Our target is a coiled-coil protein from Legionella.

Here is the target sequence: MSRFPNKTHHELRQYFKKLSLEQLNEQNCFYGQHFENLEDKLDECNQALVTEIRHRHILQEQKNNHELTYDSVVESEQGFRLSLESLNDITDHSERFLARKSIGISPMELYNQKLSDISTPMYQSNLMIEHLTKRLDDLTKKKSGAISELKILNSIIQEKEQLIRSSQLVREYSK

And here is the starting minibinder: SFTLLPPYNRVRAPDGRIVPAFDFLEANPDQISDEQLRETLRILEENDGSPATILFLRLMLRRRA

This is the structural model for those sequences.
């Protein structure tokens, strides 16, 4: 967002023309401070993007490494299923419950849970990257708008300075 | 300079070591000319390269503009 979003370039020129040279130089100083603030915010946003992109990369590598275990997990799941079937040979109810407890949980369920534990932060990281990219675009647009306004301001400053020099020359020649 | 290695998730660094592309590019931004950066990005986009590496290269190009 520029400082004068509701003014056309013509309207902005007319506004600046009404100001004294001292007031115009104060506006120029303000733009300098404004650009410093925008650059700081741009740097912060860029650093946050790099950090989040790196985080996404690490999660992708974790997901890839986890997926390499799939065939081994399928094998372990078959053994888990056979162990569950063997419980049917135990007639004592208490003994069967203890045996089931010692078998533990499905290897495939553990695999899927860990996959979810990686995939959820990956999705959240993608959303954060999208947000930060949009913010970077917004800050870039603010800077471009301010540059356009500063060019107009500097044009008016130059016009007033030239008028002063021309007026001084006319007085010297009238002597 | 570095050489991007198929399937484009690794590079050969100037010292001859093969390292993940993202790690090399992040650690060595000064070793990539603007033209090499654009060509690397084109190759990764055409070959479904790592999304993180593509995003990082796009950010590098943006900062150099």

Every structure, and every gain, loss or tie you will hear about, is computed rather than measured.

Our first mutant carries Glu26→Asp and Ala52→Ser. Glu26, in the binder's first helix, forms a salt bridge with the target's Arg54, and Ala52, in its third helix, rests against the target's His57. The mutant ranks better and becomes the parent. Asp26 keeps the bridge, while Ser52 stays against His57 and adds a hydrogen bond to the target's Arg56. The binder's Phe56 and Leu59 also pick up the target's Ile53, with Phe56 leaving Val50. The new hydroxyl plausibly helps, though we cannot separate the two mutations.

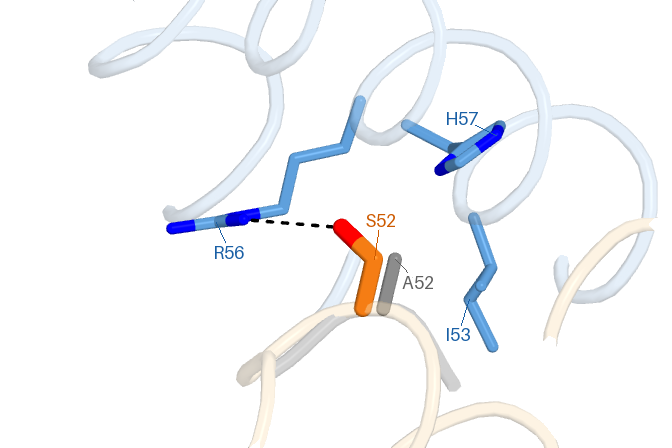
Ala52→Ser near Ile53, Arg56 and His57, with the old side chain gray, the new one orange and target residues blue. In every panel, a dashed line is a polar contact in that particular model; the text counts only contacts that most of the models share.

Next come Pro20→Ser, Pro51→Ile and Phe56→Tyr. Pro20, on a strand, has no lasting contact with the target. In the third helix, Pro51 grazes the target's Arg56 and Phe56 leans on its Ile53. Predicted binding is improved, so we keep all three. Ile51 now lies against Arg56, while Ser20 only brushes His57 and Tyr56 only brushes Ile53. An arginine has a stretch of hydrocarbon behind its charge, and covering it with isoleucine may contribute to the gain.

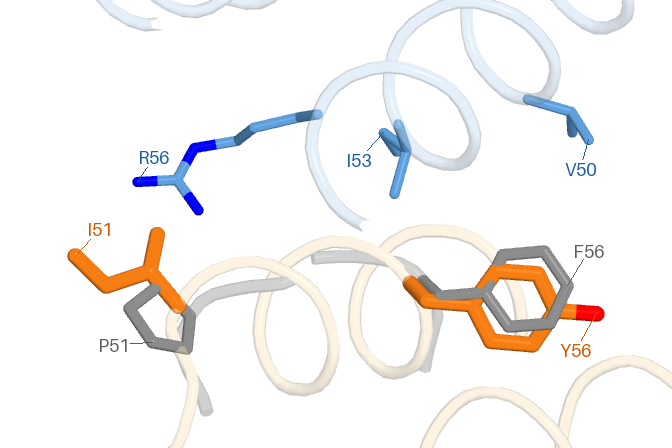
Phe56→Tyr and Pro51→Ile with the target's Val50, Ile53 and Arg56.

Now take Phe24→Tyr and Thr53→Ala, in the binder's first and third helices, where neither residue holds on to the target. Predicted binding is essentially unchanged, and the parent stays. The replacements make no lasting contact either, which may be why they matter so little. Ser52 switches its hydrogen bond from the target's Arg56 to His57.

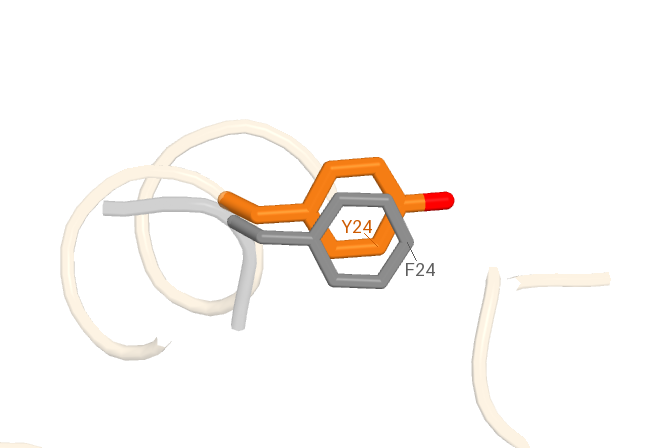
Phe24→Tyr, with no target residue close enough to draw.

Leu37→Met is a single mutation in the binder's second helix, away from the interface. It comes out ahead in the prediction and is carried forward. Met37 does not engage the target either, so the contacts offer no explanation. Perhaps the flexible methionine sits better within the binder itself.

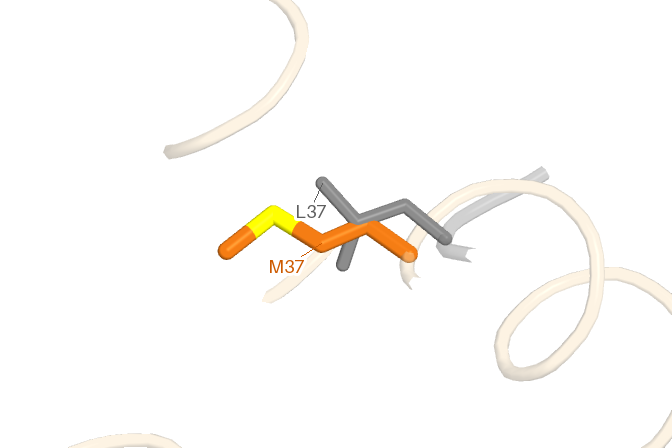
Leu37→Met, with no target residue near enough to show.

Let's turn to Ser20→Tyr, Asp23→Glu and Leu55→Glu. Ser20 skims the target's His57 and Glu61. Asp23, in the first helix, hydrogen-bonds to His57 and sits near the like charge of Glu61. Leu55, in the third helix, nestles against the target's Ile53 and Ile129. This mutant scores far below the parent, and there is no trustworthy complex to inspect. A charge against two isoleucines is a likely problem, although the bulkier residues near Glu61 could also hurt.

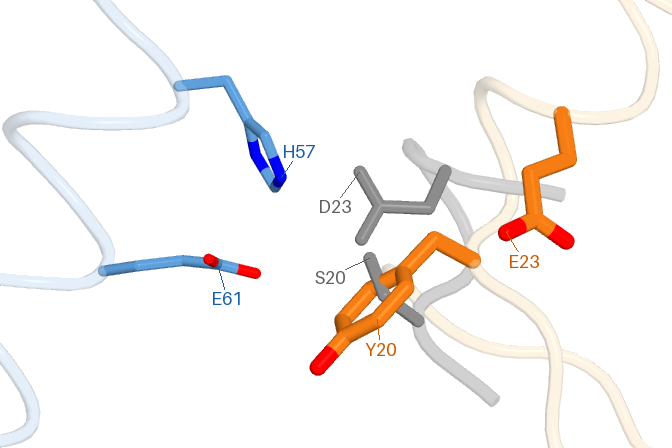
Ser20→Tyr and Asp23→Glu, overlaid on the parent's pose, beside the target's His57 and Glu61.

Then we have Phe22→Trp, Asp26→Gly and Ile51→Val. Phe22, in the first helix, lies across the target's Ile53, Arg54 and His57. Asp26 pairs with Arg54, and Ile51 covers Arg56. Computed binding goes down sharply, and the binder cannot be placed reliably. Tryptophan may be too large for this spot, glycine cannot form the salt bridge and tends to loosen a helix, and valine has less reach. Any of these could be responsible.

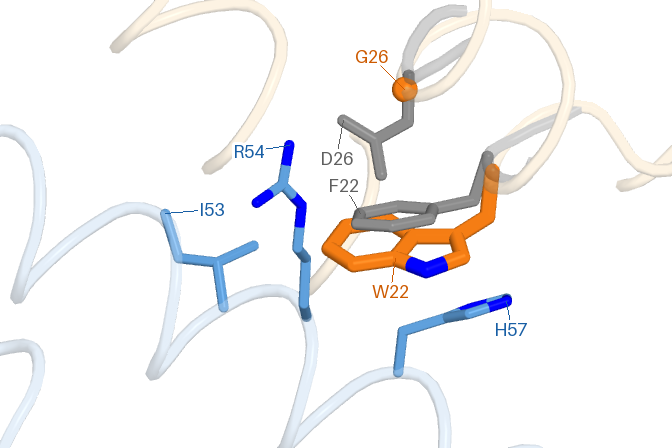
Phe22→Trp and Asp26→Gly, superposed on the parent's pose, with the target's Ile53, Arg54 and His57.

The next mutant combines Ser52→Asp, Leu55→Glu and Tyr56→Phe. Ser52 bonds to the target's Arg56 and touches His57, Leu55 sits on Ile53 and Ile129, and Tyr56 grazes Ile53. It ranks much worse. Yet look at what it gains: Asp52 and Glu55 both form salt bridges with Arg56, Asp52 hydrogen-bonds to His57, and the binder's Arg63 bonds to the target's Asn46. Phe56 just reaches Val50. But position 55 abandons both isoleucines, and the binder's Ile51, Leu59 and Arg62 lose their packing against Arg56, Ile53 and Asp137, respectively. Exposed charge pairs, which compete with water, seem a poor trade for nonpolar contact.

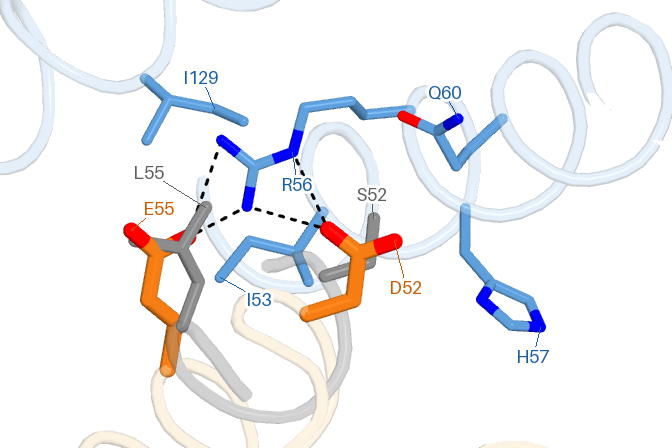
Ser52→Asp and Leu55→Glu among the target's Ile53, Arg56, His57, Gln60 and Ile129.

Consider Phe22→Pro with Ile51→Leu, changing the ring that spans the target's Ile53, Arg54 and His57 and the side chain against its Arg56. The pair comes out far behind in the prediction, with no dependable binding arrangement. Proline removes the aromatic surface and constrains the backbone, so it is a natural suspect, but the leucine may share the blame.

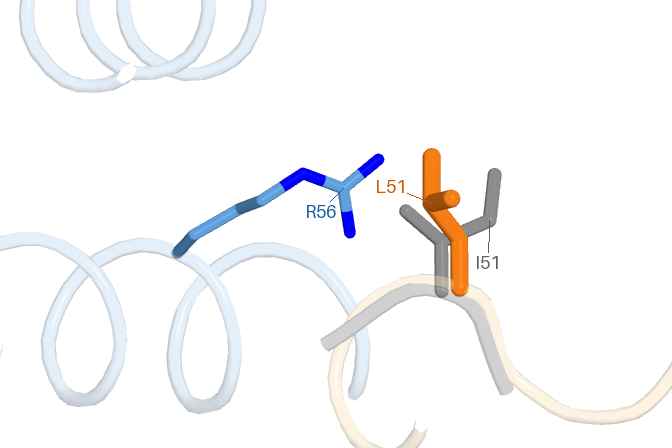
Ile51→Leu, overlaid on the parent's pose, next to the target's Arg56.

Now for Ser52→Tyr and Met60→Ala. Ser52 sits by the target's Arg56 and His57, and Met60, in the same helix, lightly touches Val50. Predicted binding is reduced. Tyr52 lies against Arg56 and Ile129 and hydrogen-bonds to Asn126, while Ala60 loses touch. The binder's Leu59 gains the target's Asn46, and Arg62 gains Leu42 and a salt bridge to Asp43. Meanwhile, Ile51 leaves Arg56, Leu55 leaves Ile129, and Leu59 leaves Ile53. The large ring probably shifts the helix and displaces its neighbors.

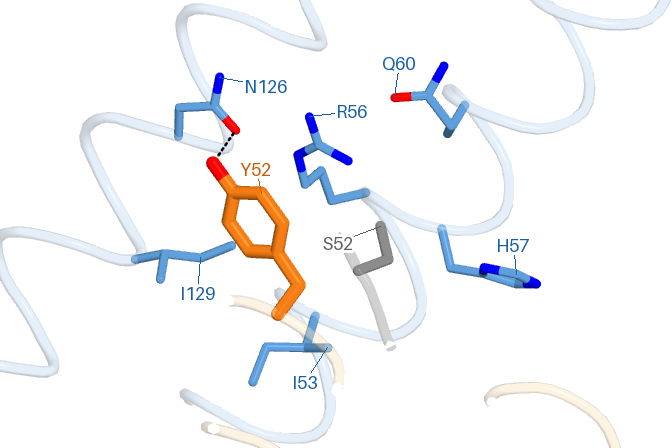
Ser52→Tyr with the target's Ile53, Arg56, His57, Gln60, Asn126 and Ile129.

We move to Leu25→Ile in the binder's first helix, Ile32→Leu in a loop and Asp34→Thr in the second helix. None has a stable contact with the target. The mutant scores above the parent and takes its place. The new residues also stay off the target, and Leu59 even loses its contact with the target's Ile53. The interface does not account for this gain, which might arise within the binder's fold.

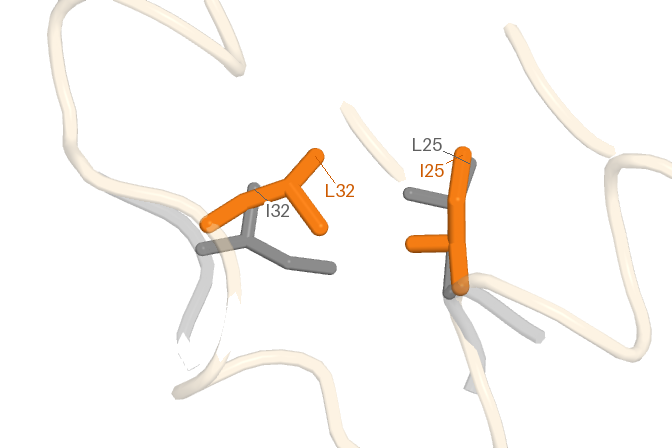
Leu25→Ile and Ile32→Leu, with no target residue close enough to appear.

Back in the third helix, we have Leu55→Val, Tyr56→Lys and Leu59→Phe. Leu55 meets the target's Ile53 and Ile129, Tyr56 brushes Val50 and Ile53, and Leu59 rests on Leu49 and Val50. Computed binding goes down steeply, and no convincing complex emerges. Shortening one leucine, enlarging the other and putting a charge beside them presumably spoils the fit to this hydrophobic patch.

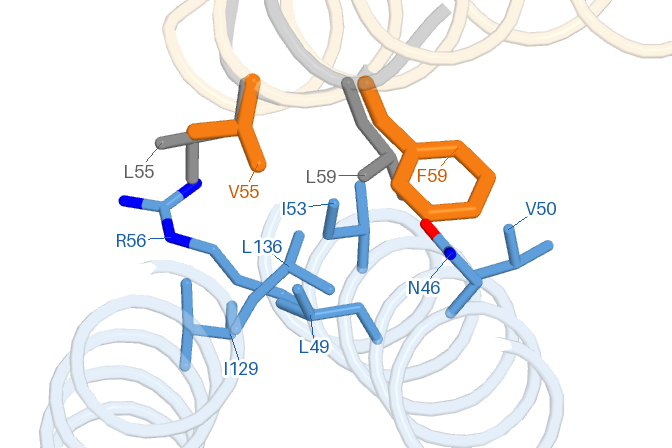
Leu55→Val and Leu59→Phe, laid on the parent's pose, with the target's Asn46, Leu49, Val50, Ile53, Arg56, Ile129 and Leu136.

What about Ser52→Ala with Leu55→Gly? Here we change the hydrogen-bond partner of the target's Arg56 and the leucine against its Ile53 and Ile129. The mutant ranks far worse, and its placement is uncertain. The starting design docked with alanine at 52, so suspicion falls mainly on glycine, which would leave the isoleucines uncovered and could weaken the helix.

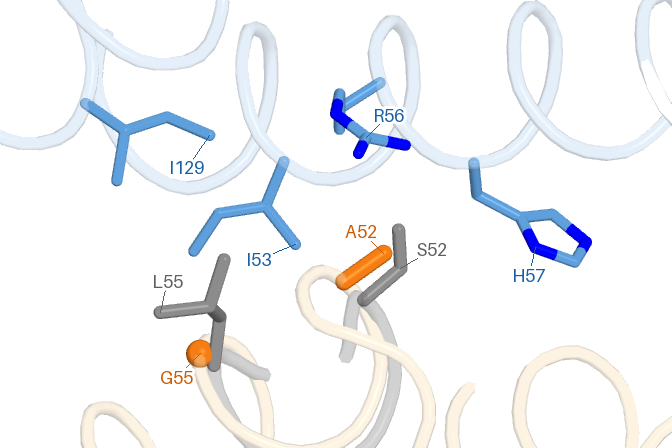
Ser52→Ala and Leu55→Gly with the target's Ile53, Arg56, His57 and Ile129.

Next are Leu5→Asp, Val11→Ala and Ile51→Leu. Leu5, in a loop, and Val11, on a strand, lie off the interface, while Ile51 touches the target's Arg56. Predicted binding is greatly reduced. Leu51 still rests on Arg56 and the other two remain clear of the target, so the contacts do not tell us why. The binder's fold may need those two hydrophobic residues, or leucine's shape may suit position 51 less well.

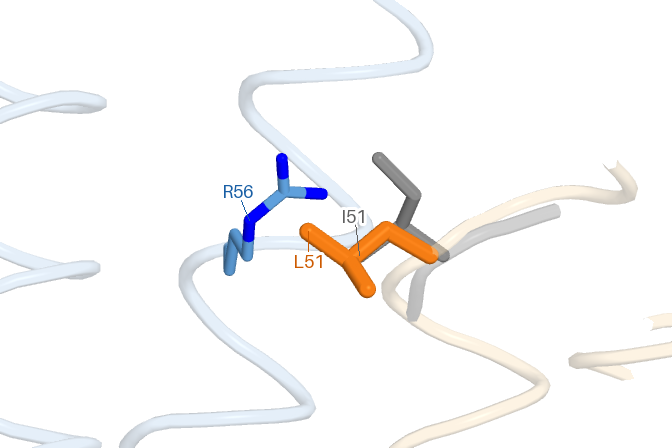
Ile51→Leu beside the target's Arg56.

Then come Phe22→Arg, Ile51→Ala and Ser52→Ala. Between them, the original residues contact the target's Ile53, Arg54, Arg56 and His57. This mutant falls far behind in the prediction, without a credible docked structure. Arginine at 22 would bring a positive charge toward Arg54, and the alanines would take both cover and a hydrogen bond from Arg56. Either effect could be costly.

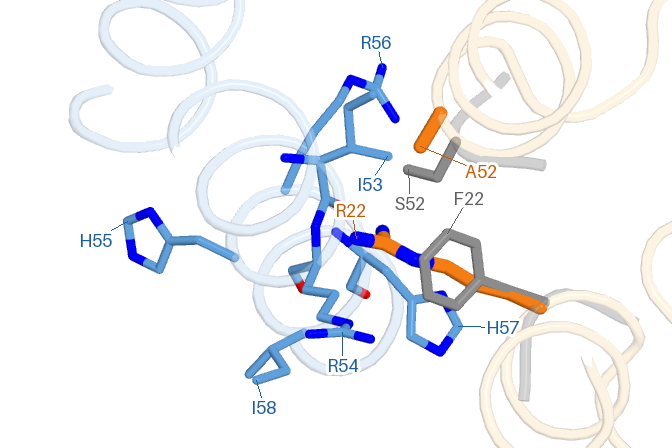
Phe22→Arg and Ser52→Ala, superposed on the parent's pose, with the target's Ile53, Arg54, His55, Arg56, His57 and Ile58.

Now take Phe22→His, Ile51→His and Met60→Glu. Phe22 covers the target's Ile53, Arg54 and His57, Ile51 flanks Arg56, and Met60 grazes Val50. The mutant scores far below the parent, and the prediction cannot settle on how it sits. Histidine keeps a ring at 22, but all three replacements are more polar, which likely suits these largely nonpolar contacts poorly.

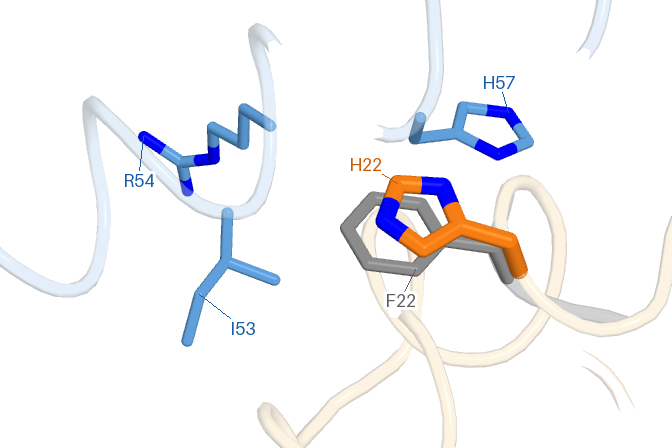
Phe22→His, overlaid on the parent's pose, against the target's Ile53, Arg54 and His57.

Let's look at Asp26→Glu, Leu59→Tyr and Arg62→Phe. Asp26 pairs with the target's Arg54, and Leu59 sits on Leu49 and Val50. Arg62, late in the third helix, lies along the target's Leu136 and Asp137, forms a salt bridge with Asp137, and hydrogen-bonds to Thr140 and the backbone of Leu136. Computed binding goes down a long way. Glu26 and Tyr59 keep their predecessors' partners, but Phe62 retains only its packing against Leu136. Losing arginine's polar network is the likeliest cause, though tyrosine's bulk may add to it.

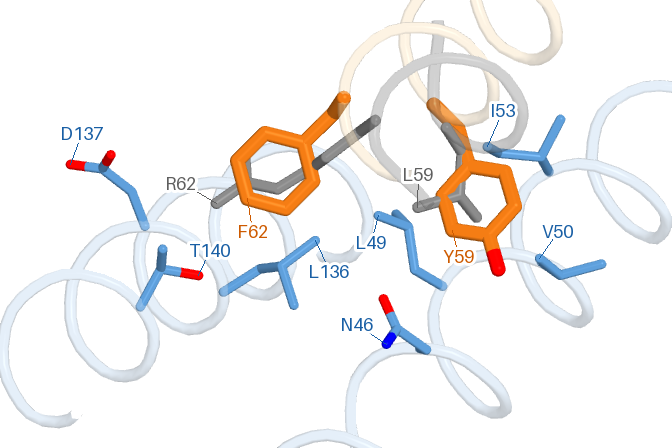
Leu59→Tyr and Arg62→Phe with the target's Asn46, Leu49, Val50, Ile53, Leu136, Asp137 and Thr140.

Here are Phe22→Thr and Tyr56→Leu. Phe22 spans the target's Ile53, Arg54 and His57, whereas Tyr56 only skims Val50 and Ile53. The mutant ranks much worse and yields no reliable complex. Small, polar threonine probably cannot replace the ring's broad surface, although we cannot rule out a cost from the leucine.

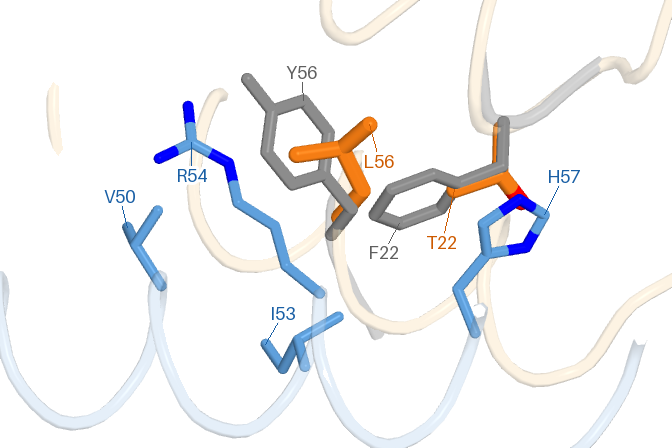
Phe22→Thr and Tyr56→Leu, laid on the parent's pose, with the target's Val50, Ile53, Arg54 and His57.

That leaves the mutant that introduced Leu25→Ile, Ile32→Leu and Asp34→Thr as our best design. It also inherits Glu26→Asp, Ala52→Ser, Pro20→Ser, Pro51→Ile, Phe56→Tyr and Leu37→Met. It ranks far better than the start, and its interface is predicted with confidence.

Here is its sequence: SFTLLPPYNRVRAPDGRIVSAFDFIDANPDQLSTEQMRETLRILEENDGSISTILYLRLMLRRRA

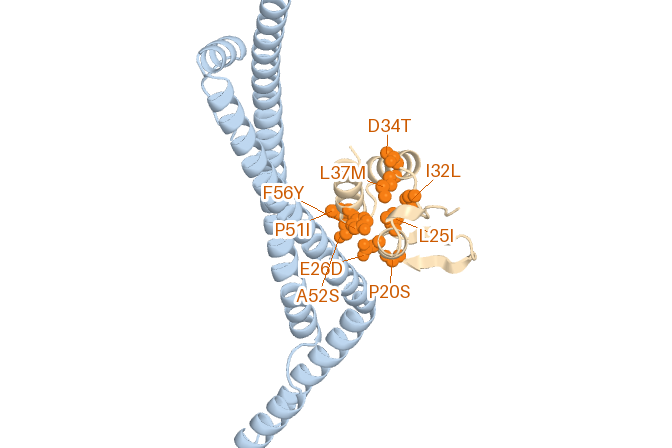
The whole final complex, with the target pale blue, the binder pale orange and side chains that differ from the start as orange spheres.

So what does this target want? Most mutations came in groups, so the preferences at individual positions are inferences. The predictions favor a well-fitted hydrophobic center: phenylalanine at binder position 22 against the target's Ile53, Arg54 and His57, leucine at 55 against Ile53 and Ile129, and leucine at 59 against Leu49 and Val50. Beside the target's Arg56, they favor isoleucine at 51 and a small hydrogen-bonding serine at 52.

Around that center, they favor polar partners: the binder's Asp23 for His57, an acid at 26 for Arg54, and Arg62 for Asp137, Thr140 and the backbone of Leu136, with Arg63 resting against Asn46. Modest changes away from the interface can also improve predicted binding.

They argue against replacing Phe22, shrinking or charging Leu55, putting a large ring at 52 and giving up Arg62. Above all, avoid buying new salt bridges at the expense of the hydrophobic fit.